Substitutions in a nanobody against a Corynebacterium N-acetyltransferase

The target is an N-acetyltransferase from Corynebacterium: MEQTSSPGTNAAQGDSRLEVSRTESSYLLDVEGQRAGFADFLDRGEVRDFNHTVVFPEFRGRGLSAPLIEGALQDTRRAGLKVRPTCSAVARFIEGNPEYQDLVVQEG

The starting nanobody is: QVQLQESGGGLVQAGGSLRLSCVASGRTSSKDLMVWFRQAPGKERKFVAAIYIESTAYAESVKGRFTISRDNAKNTVHLQMNSLKPEDTAVYYCHSLPHRTTEEYWGKGTQVTVSS

Modelled complex:
Amino acid sequence: MEQTSSPGTNAAQGDSRLEVSRTESSYLLDVEGQRAGFADFLDRGEVRDFNHTVVFPEFRGRGLSAPLIEGALQDTRRAGLKVRPTCSAVARFIEGNPEYQDLVVQEG
Amino acid sequence: QVQLQESGGGLVQAGGSLRLSCVASGRTSSKDLMVWFRQAPGKERKFVAAIYIESTAYAESVKGRFTISRDNAKNTVHLQMNSLKPEDTAVYYCHSLPHRTTEEYWGKGTQVTVSS
């Protein structure tokens, strides 16, 4: 095993530091300590309904909705909740990332 | 520890304008994320506009008609609503997501009614 001393450097290799956090109604994306966007949700029973996803204009075109949405879906799975992807950004993310399809609430 | 109070709602004819204000008090910061939501009767609340420092974002349905702005000296966020349509009828809520915390706050809302 080669001894290396580079913990944490992969997060800084040409990418901004990203943080996803949650309030009672929103997931928040911070980039280098600046609020870049959020994903609003409403819980109804065991279903988390993602209604809106916002990325502020100066952060658009960088693919930043993906880490926001993925962080939100991972947290929702940890909470034992299902997902209703009312927001088109969340729906498209799940279409492109089928490992999250099992979270989507099913009718009937 | 933040209290939000909306004002400026009312009755207006289609095509008219209203200006909403949200005054924040308590432990506020100029770096708080401030958001307007609206909720029509029997419907889920919907995003309208957001402001973070000088950055703004709008729902597609209001782009070009609504403008969000911020007066940090007065801890006030405004929503200028022009070219109003009956579908803009709703209770408008101010929402604060404070800097450096996961707490959030909601105002009591102000009614906007747009008649045709």
């Amino acid at each position: 095993m080669e001894q290396t001393s580079s913990p944490g450097t992969n997060a800084a290799q040409g990418d901004s530091r990203l943080e996803v956090s949650r309030t009672e109604s929103s997931y928040l994306l911070d980039v280098e300590g600046q609020r870049a966007g959020f994903a609003d949700f409403l819980d109804r029973g065991e279903v988390r309904d993602f209604n809106h996803t916002v990325v502020f204009p100066e952060f658009r075109g960088r693919g930043l909705s993906a880490p926001l949405i993925e962080g939100a879906l991972q947290d929702t799975r940890r909470a034992g909740l299902k997902v209703r992807p009312t927001c088109s950004a969340v729906a498209r993310f799940i279409e492109g990332n089928p490992e999250y399809q099992d979270l989507v609430v099913q009718e009937g | 520890q933040v209290q939000l109070q909306e004002s400026g709602g009312g009755l207006v004819q289609a095509g008219g304008s209203l200006r909403l204000s949200c005054v924040a008090s308590g432990r506020t910061s100029s770096k708080d994320l401030m958001v307007w939501f609206r909720q029509a009767p029997g419907k889920e609340r919907k995003f309208v506009a957001a402001i973070y420092i000088e950055s703004t974002a709008y729902a597609e349905s209001v782009k070009g008609r609504f403008t969000i702005s911020r007066d940090n000296a007065k801890n006030t966020v405004h929503l200028q609503m022009n070219s109003l349509k009956p579908e803009d009828t709703a209770v408008y809520y101010c929402h604060s997501l404070p800097h450096r915390t996961t707490e959030e706050y909601w105002g009591k809302g102000t009614q906007v009614t747009v008649s045709s």

All structures and outcomes described here are computed predictions, and none has been checked by experiment.

The first candidate carries T102Y in the nanobody's CDR3 (numbering is sequential along each chain), which is predicted to be tolerated. Thr102 only grazes the target's Arg22 and Thr23, whereas tyrosine lies against its Ser21, Thr23 and Leu28. The extra contact brings no clear gain, so the starting design remains the current lead.

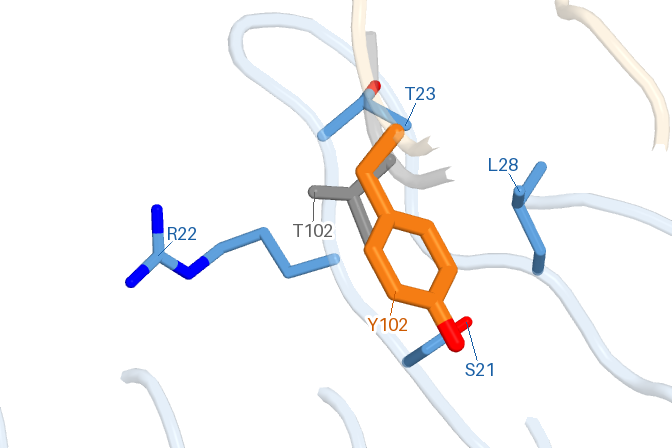
T102Y beside target Ser21, Arg22, Thr23 and Leu28, with the old side chain gray, the new one orange and target residues blue. Only one of the repeated predictions is pictured each time, with dashes for its possible hydrogen bonds; a bond that most other predictions lack is treated as absent in the text.

Y52F, in CDR2, is also predicted to be tolerated. Tyr52 rests against target Gln34, Arg35 and Phe56 and hydrogen-bonds to the Arg35 backbone. Phenylalanine loses that bond and the Gln34 contact, suggesting that the hydroxyl contributes little. The current lead is unchanged.

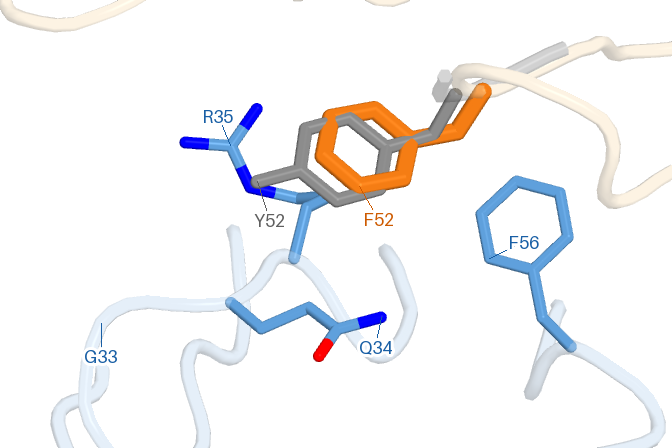
Y52F with target Gln34, Arg35 and Phe56.

Pairing Y52G with A57D in CDR2 is predicted to make no real difference. Glycine gives up nearly all the tyrosine's contacts. Ala57 sat against target Phe56, while aspartate meets target Val54 and hydrogen-bonds to target His52. Losses and gains may cancel, and neither substitution is kept.

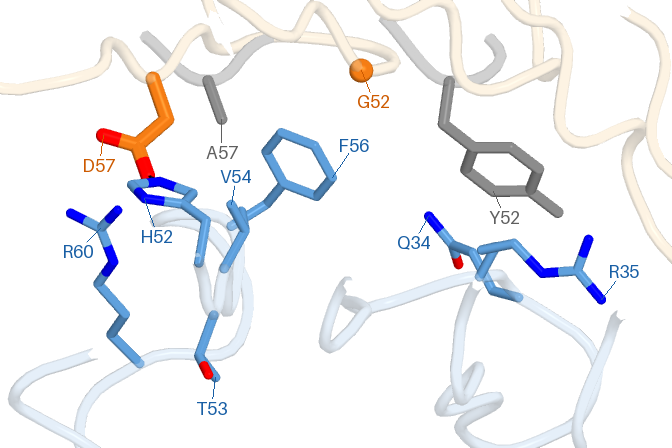
Y52G and A57D with target Gln34, Arg35, His52, Val54 and Phe56.

A57G with E104Y is predicted to be severely damaging, and the candidate has no reliable placement on the target. In the current lead, Ala57 touches target Phe56, and Glu104 in CDR3 hydrogen-bonds to target Thr23 and Ser25. Tyrosine probably cannot mimic a carboxylate in this polar loop, though the glycine may share the blame.

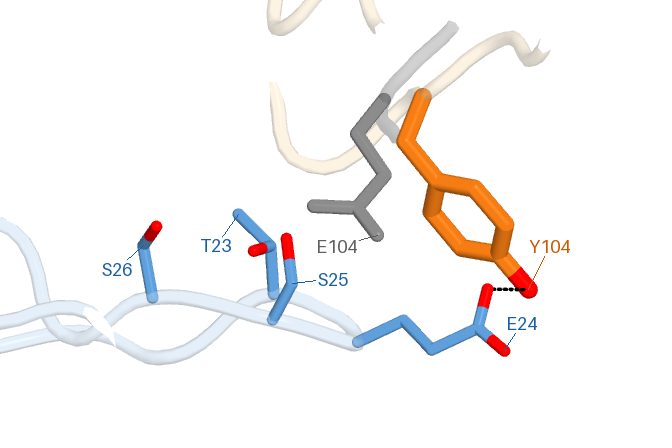
E104Y with target Thr23, Glu24 and Ser25.

The combination of L33V, E54K and A57D is predicted to be advantageous. In CDR1, Val33 keeps leucine's contacts with target Phe38 and Phe56 and adds Arg35. Asp57 trades target Phe56 for Val54 and a salt bridge with Arg60, while nanobody position 54 makes no lasting contact as either residue. The nanobody's Leu97 also shifts from target Thr23 to Leu28 and Phe38, its backbone bonding to Arg35. Credit cannot be divided among the substitutions, and all three enter the current lead.

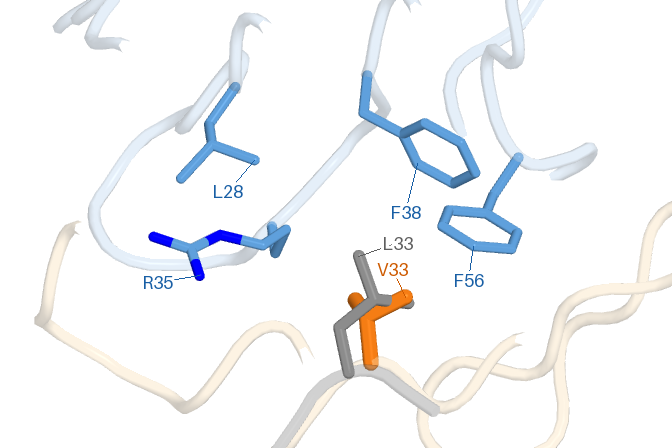
L33V with target Leu28, Arg35, Phe38 and Phe56.

R100G, in CDR3, is predicted to be advantageous and is carried forward. Both residues merely brush target Arg35, so direct contacts explain little. Glycine may let the loop settle differently, or help by removing a positive charge near that arginine. The nanobody's Glu104 also no longer sits close to the like charge of target Glu24.

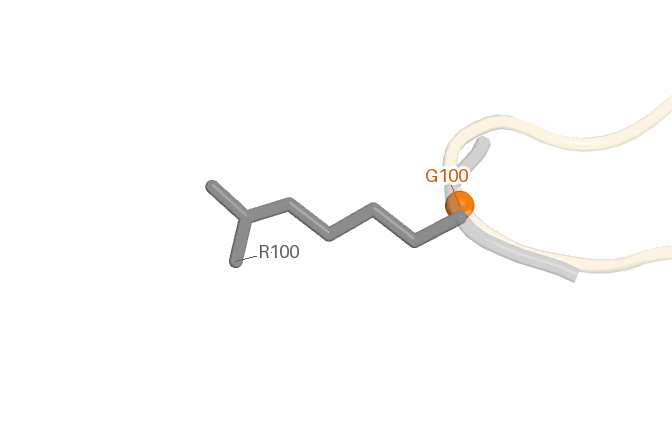
R100G, with no target residue near enough to be drawn.

For D57F, the prediction is severe damage. In the current lead, Asp57 hydrogen-bonds to target His52 and pairs with Arg60. Phenylalanine lies against target Val54 and Arg60 but can form neither polar interaction, and the backbone bond from the nanobody's Leu97 to target Arg35 disappears too. Charge pairing appears to suit this site much better than hydrophobic bulk, and Asp57 stays.

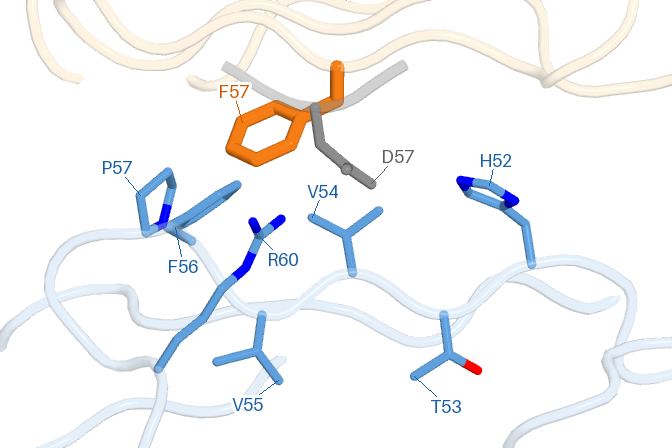
D57F with target His52, Val54, Phe56 and Arg60.

T102L is predicted to be strongly damaging. Leucine, like threonine, only skims target Ser21, Thr23 and Leu28, but the backbones of nanobody residues Leu97, Pro98 and Thr101 lose their hydrogen bonds to target Arg35. A change in CDR3 shape is a plausible cause. Size alone is not, since tyrosine was tolerated in the starting design.

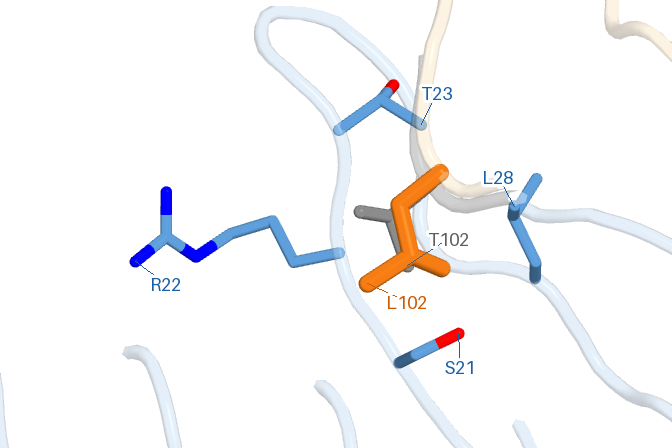
T102L with target Ser21, Arg22, Thr23 and Leu28.

Together, S55K and L97N are predicted to be severely damaging, leaving no trustworthy model of the complex. Ser55 in CDR2 had touched target Phe56 and hydrogen-bonded to Glu58, and Leu97 had covered target Leu28 and Phe38. Polar asparagine is probably a poor match for that hydrophobic patch, and lysine may not fit where serine does. Either could be responsible.

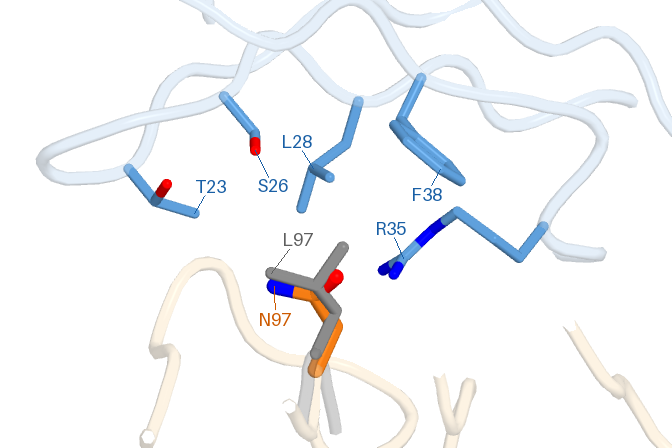
L97N with target Leu28, Arg35 and Phe38.

A candidate with T56D and Y58K in CDR2, plus T102G, is predicted to be heavily damaging. Nanobody position 56 stays at the fringe of target Phe56 and Pro57, position 58 has no persistent contact before or after, and Gly102 loses only faint contacts with target Ser21 and Leu28. These small changes do not explain the result, and the current lead stands.

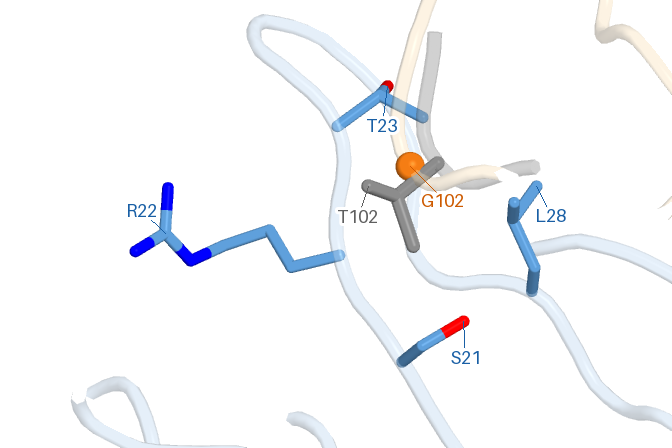
T102G with target Ser21, Arg22, Thr23 and Leu28.

Y52G with I53V, both in CDR2, is predicted to be advantageous and gives a new current lead. Removing the tyrosine sacrifices contacts with target Gln34, Arg35 and Phe59 and leaves Phe56 scarcely touched. However, Val53 reaches target Gln34, which isoleucine did not steadily do, and the nanobody's Ser55 moves from target Phe56 to Pro57. The loop may seat better this way, though neither substitution is tested alone.

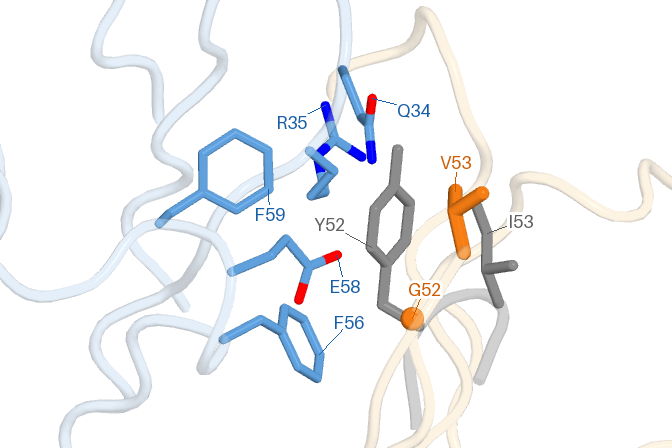
Y52G and I53V with target Gln34, Arg35, Phe56 and Phe59.

Severe damage is predicted for S55R with T101M, and no dependable binding arrangement emerges. Ser55 had lain against target Pro57 and bonded to Glu58, at the start of a helix, while Thr101 in CDR3 had bonded through its backbone to target Arg35. Arginine could in principle pair with the glutamate, but it may be too long here, or methionine may disturb CDR3.

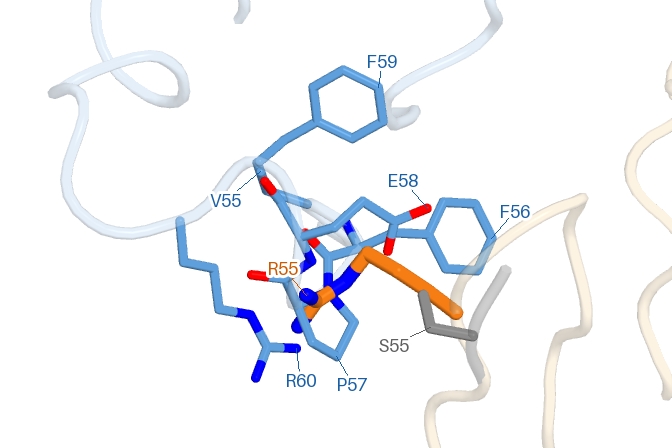
S55R, laid onto the earlier design's pose, with target Phe56, Pro57 and Glu58.

G52H is predicted to be strongly damaging. Histidine makes fuller contact with target Phe56 than glycine does, the nanobody's Ser55 returns to that ring, and its Asp57 gains a hydrogen bond to target His52. These added contacts do not account for the loss. Earlier designs accommodated tyrosine and phenylalanine here, so any preference for glycine may depend on the surrounding loop. Gly52 is retained.

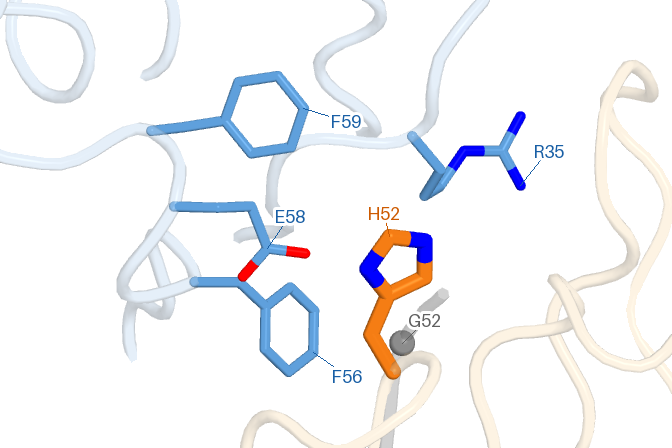
G52H with target Arg35, Phe56, Glu58 and Phe59.

L97T, in CDR3, is predicted to be damaging. Threonine keeps the backbone bond to target Arg35 and adds one from its side chain, but gives up leucine's contacts with target Leu28 and Phe38. The nanobody's Pro98 also loses its bond to Arg35. Covering the hydrophobic patch seems worth more than the new hydrogen bond, and Leu97 stays.

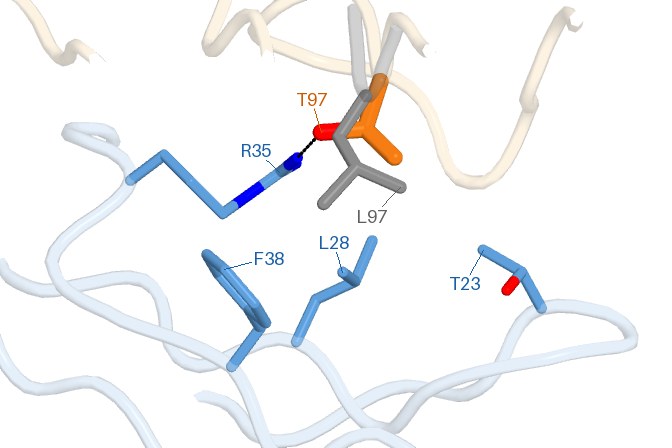
L97T with target Leu28, Arg35 and Phe38.

Combining V35W, S55I and E103Q is predicted to be severely damaging, with no credible docked structure. Val35 in CDR1 had sat against target Phe38, where tryptophan may be too bulky. Isoleucine cannot reproduce the bond from Ser55 to target Glu58, and Glu103 in CDR3 had only grazed target Thr23. The first two are the likelier causes, but neither is isolated.

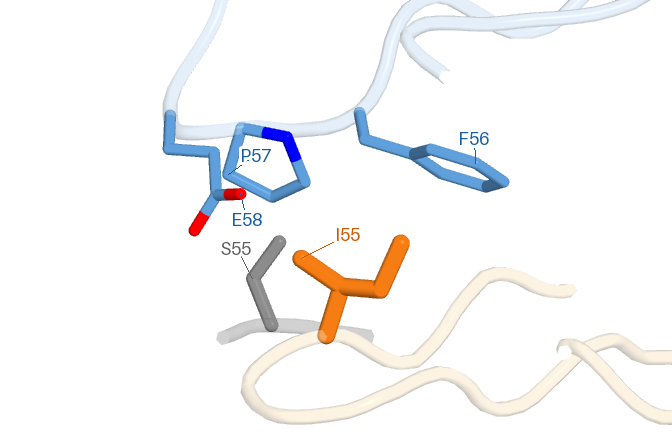
S55I with target Phe56, Pro57 and Glu58.

G52V, H95Q and E104Y together are likewise predicted to be severely damaging, and the nanobody cannot be placed with any certainty. Gly52 and CDR3's His95 had only slight contact with target Phe56 and Ser25, respectively, whereas Glu104 had bonded to target Thr23 and Ser25. Both candidates with E104Y fare badly, which casts suspicion on it, though valine also fills the position where histidine was harmful.

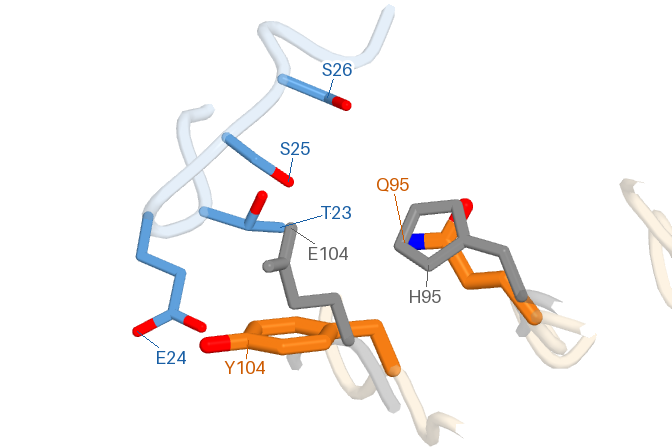
E104Y and H95Q with target Thr23, Glu24 and Ser25.

The set I51V, K54F and E104D is predicted to be damaging. In CDR2, position 51 still just brushes target Phe56, and Phe54 grazes target Gln34 as well as the Glu58 that lysine approached. Asp104 preserves the hydrogen bonds to target Thr23 and Ser25 but lies less snugly against Glu24 and Ser25. Its shorter reach, or the loss of a positive charge near target Glu58, could explain the decline.

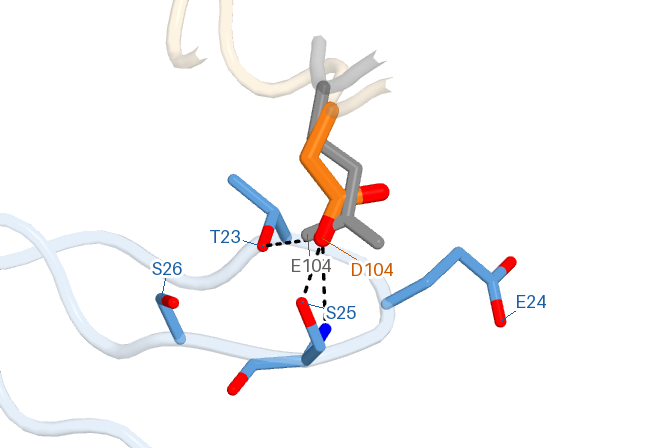
E104D with target Thr23, Glu24 and Ser25.

V33L, G100R and E103A are jointly predicted to be damaging. Leu33 meets the same target residues as valine, namely Arg35, Phe38 and Phe56. Arg100 skims target Gly33 and Arg35, and position 103 remains marginal to target Thr23. The contacts reveal little, but the result agrees with the earlier benefit of R100G alone. None of these substitutions is kept.

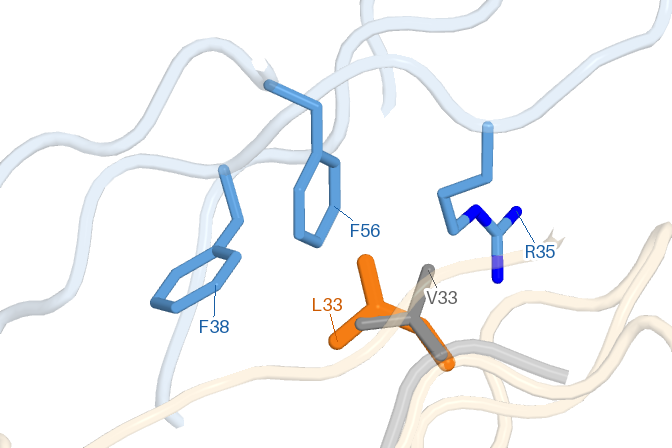
V33L with target Arg35, Phe38 and Phe56.

The best design overall carries L33V, Y52G, I53V, E54K, A57D and R100G. It is predicted to be a large improvement on the start, with a confidently modelled interface.

Its sequence is: QVQLQESGGGLVQAGGSLRLSCVASGRTSSKDVMVWFRQAPGKERKFVAAIGVKSTDYAESVKGRFTISRDNAKNTVHLQMNSLKPEDTAVYYCHSLPHGTTEEYWGKGTQVTVSS

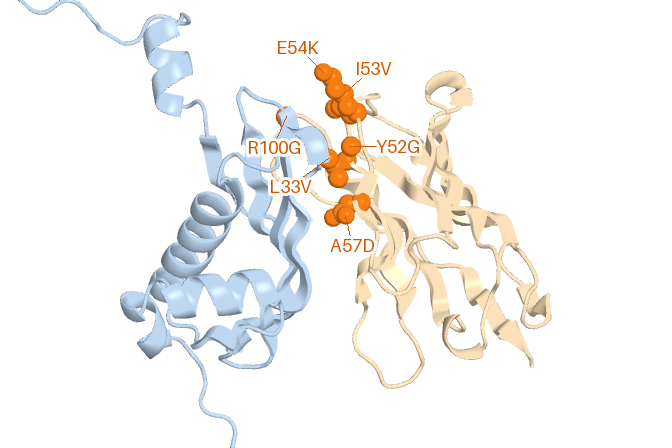
The whole final complex, with the target pale blue, the nanobody pale orange and side chains that differ from the start as orange spheres.

The predictions favor a binder that covers the target's Leu28, Phe38, Val54 and Phe56 with hydrophobic side chains, supplied here by Val33, Val35, Phe47, Ala50 and Leu97. Around this patch they favor specific polar partners: Asp57 for target Arg60, the small hydroxyl-bearing Ser55 for target Glu58, and Glu104 for target Thr23 and Ser25. The CDR3 backbone at positions 97, 98 and 101 holds target Arg35. Framework Phe37 and Glu44, never varied, meet target Asp40 and Arg44.

In the nanobody's loops, the predictions favor glycine at 100 and glycine at 52 alongside Val53. They argue against phenylalanine at 57, threonine at 97, leucine at 102 and histidine at 52. Larger residues at 35 or 55 and tyrosine at 104 also look risky, although they appear only in combination with other substitutions.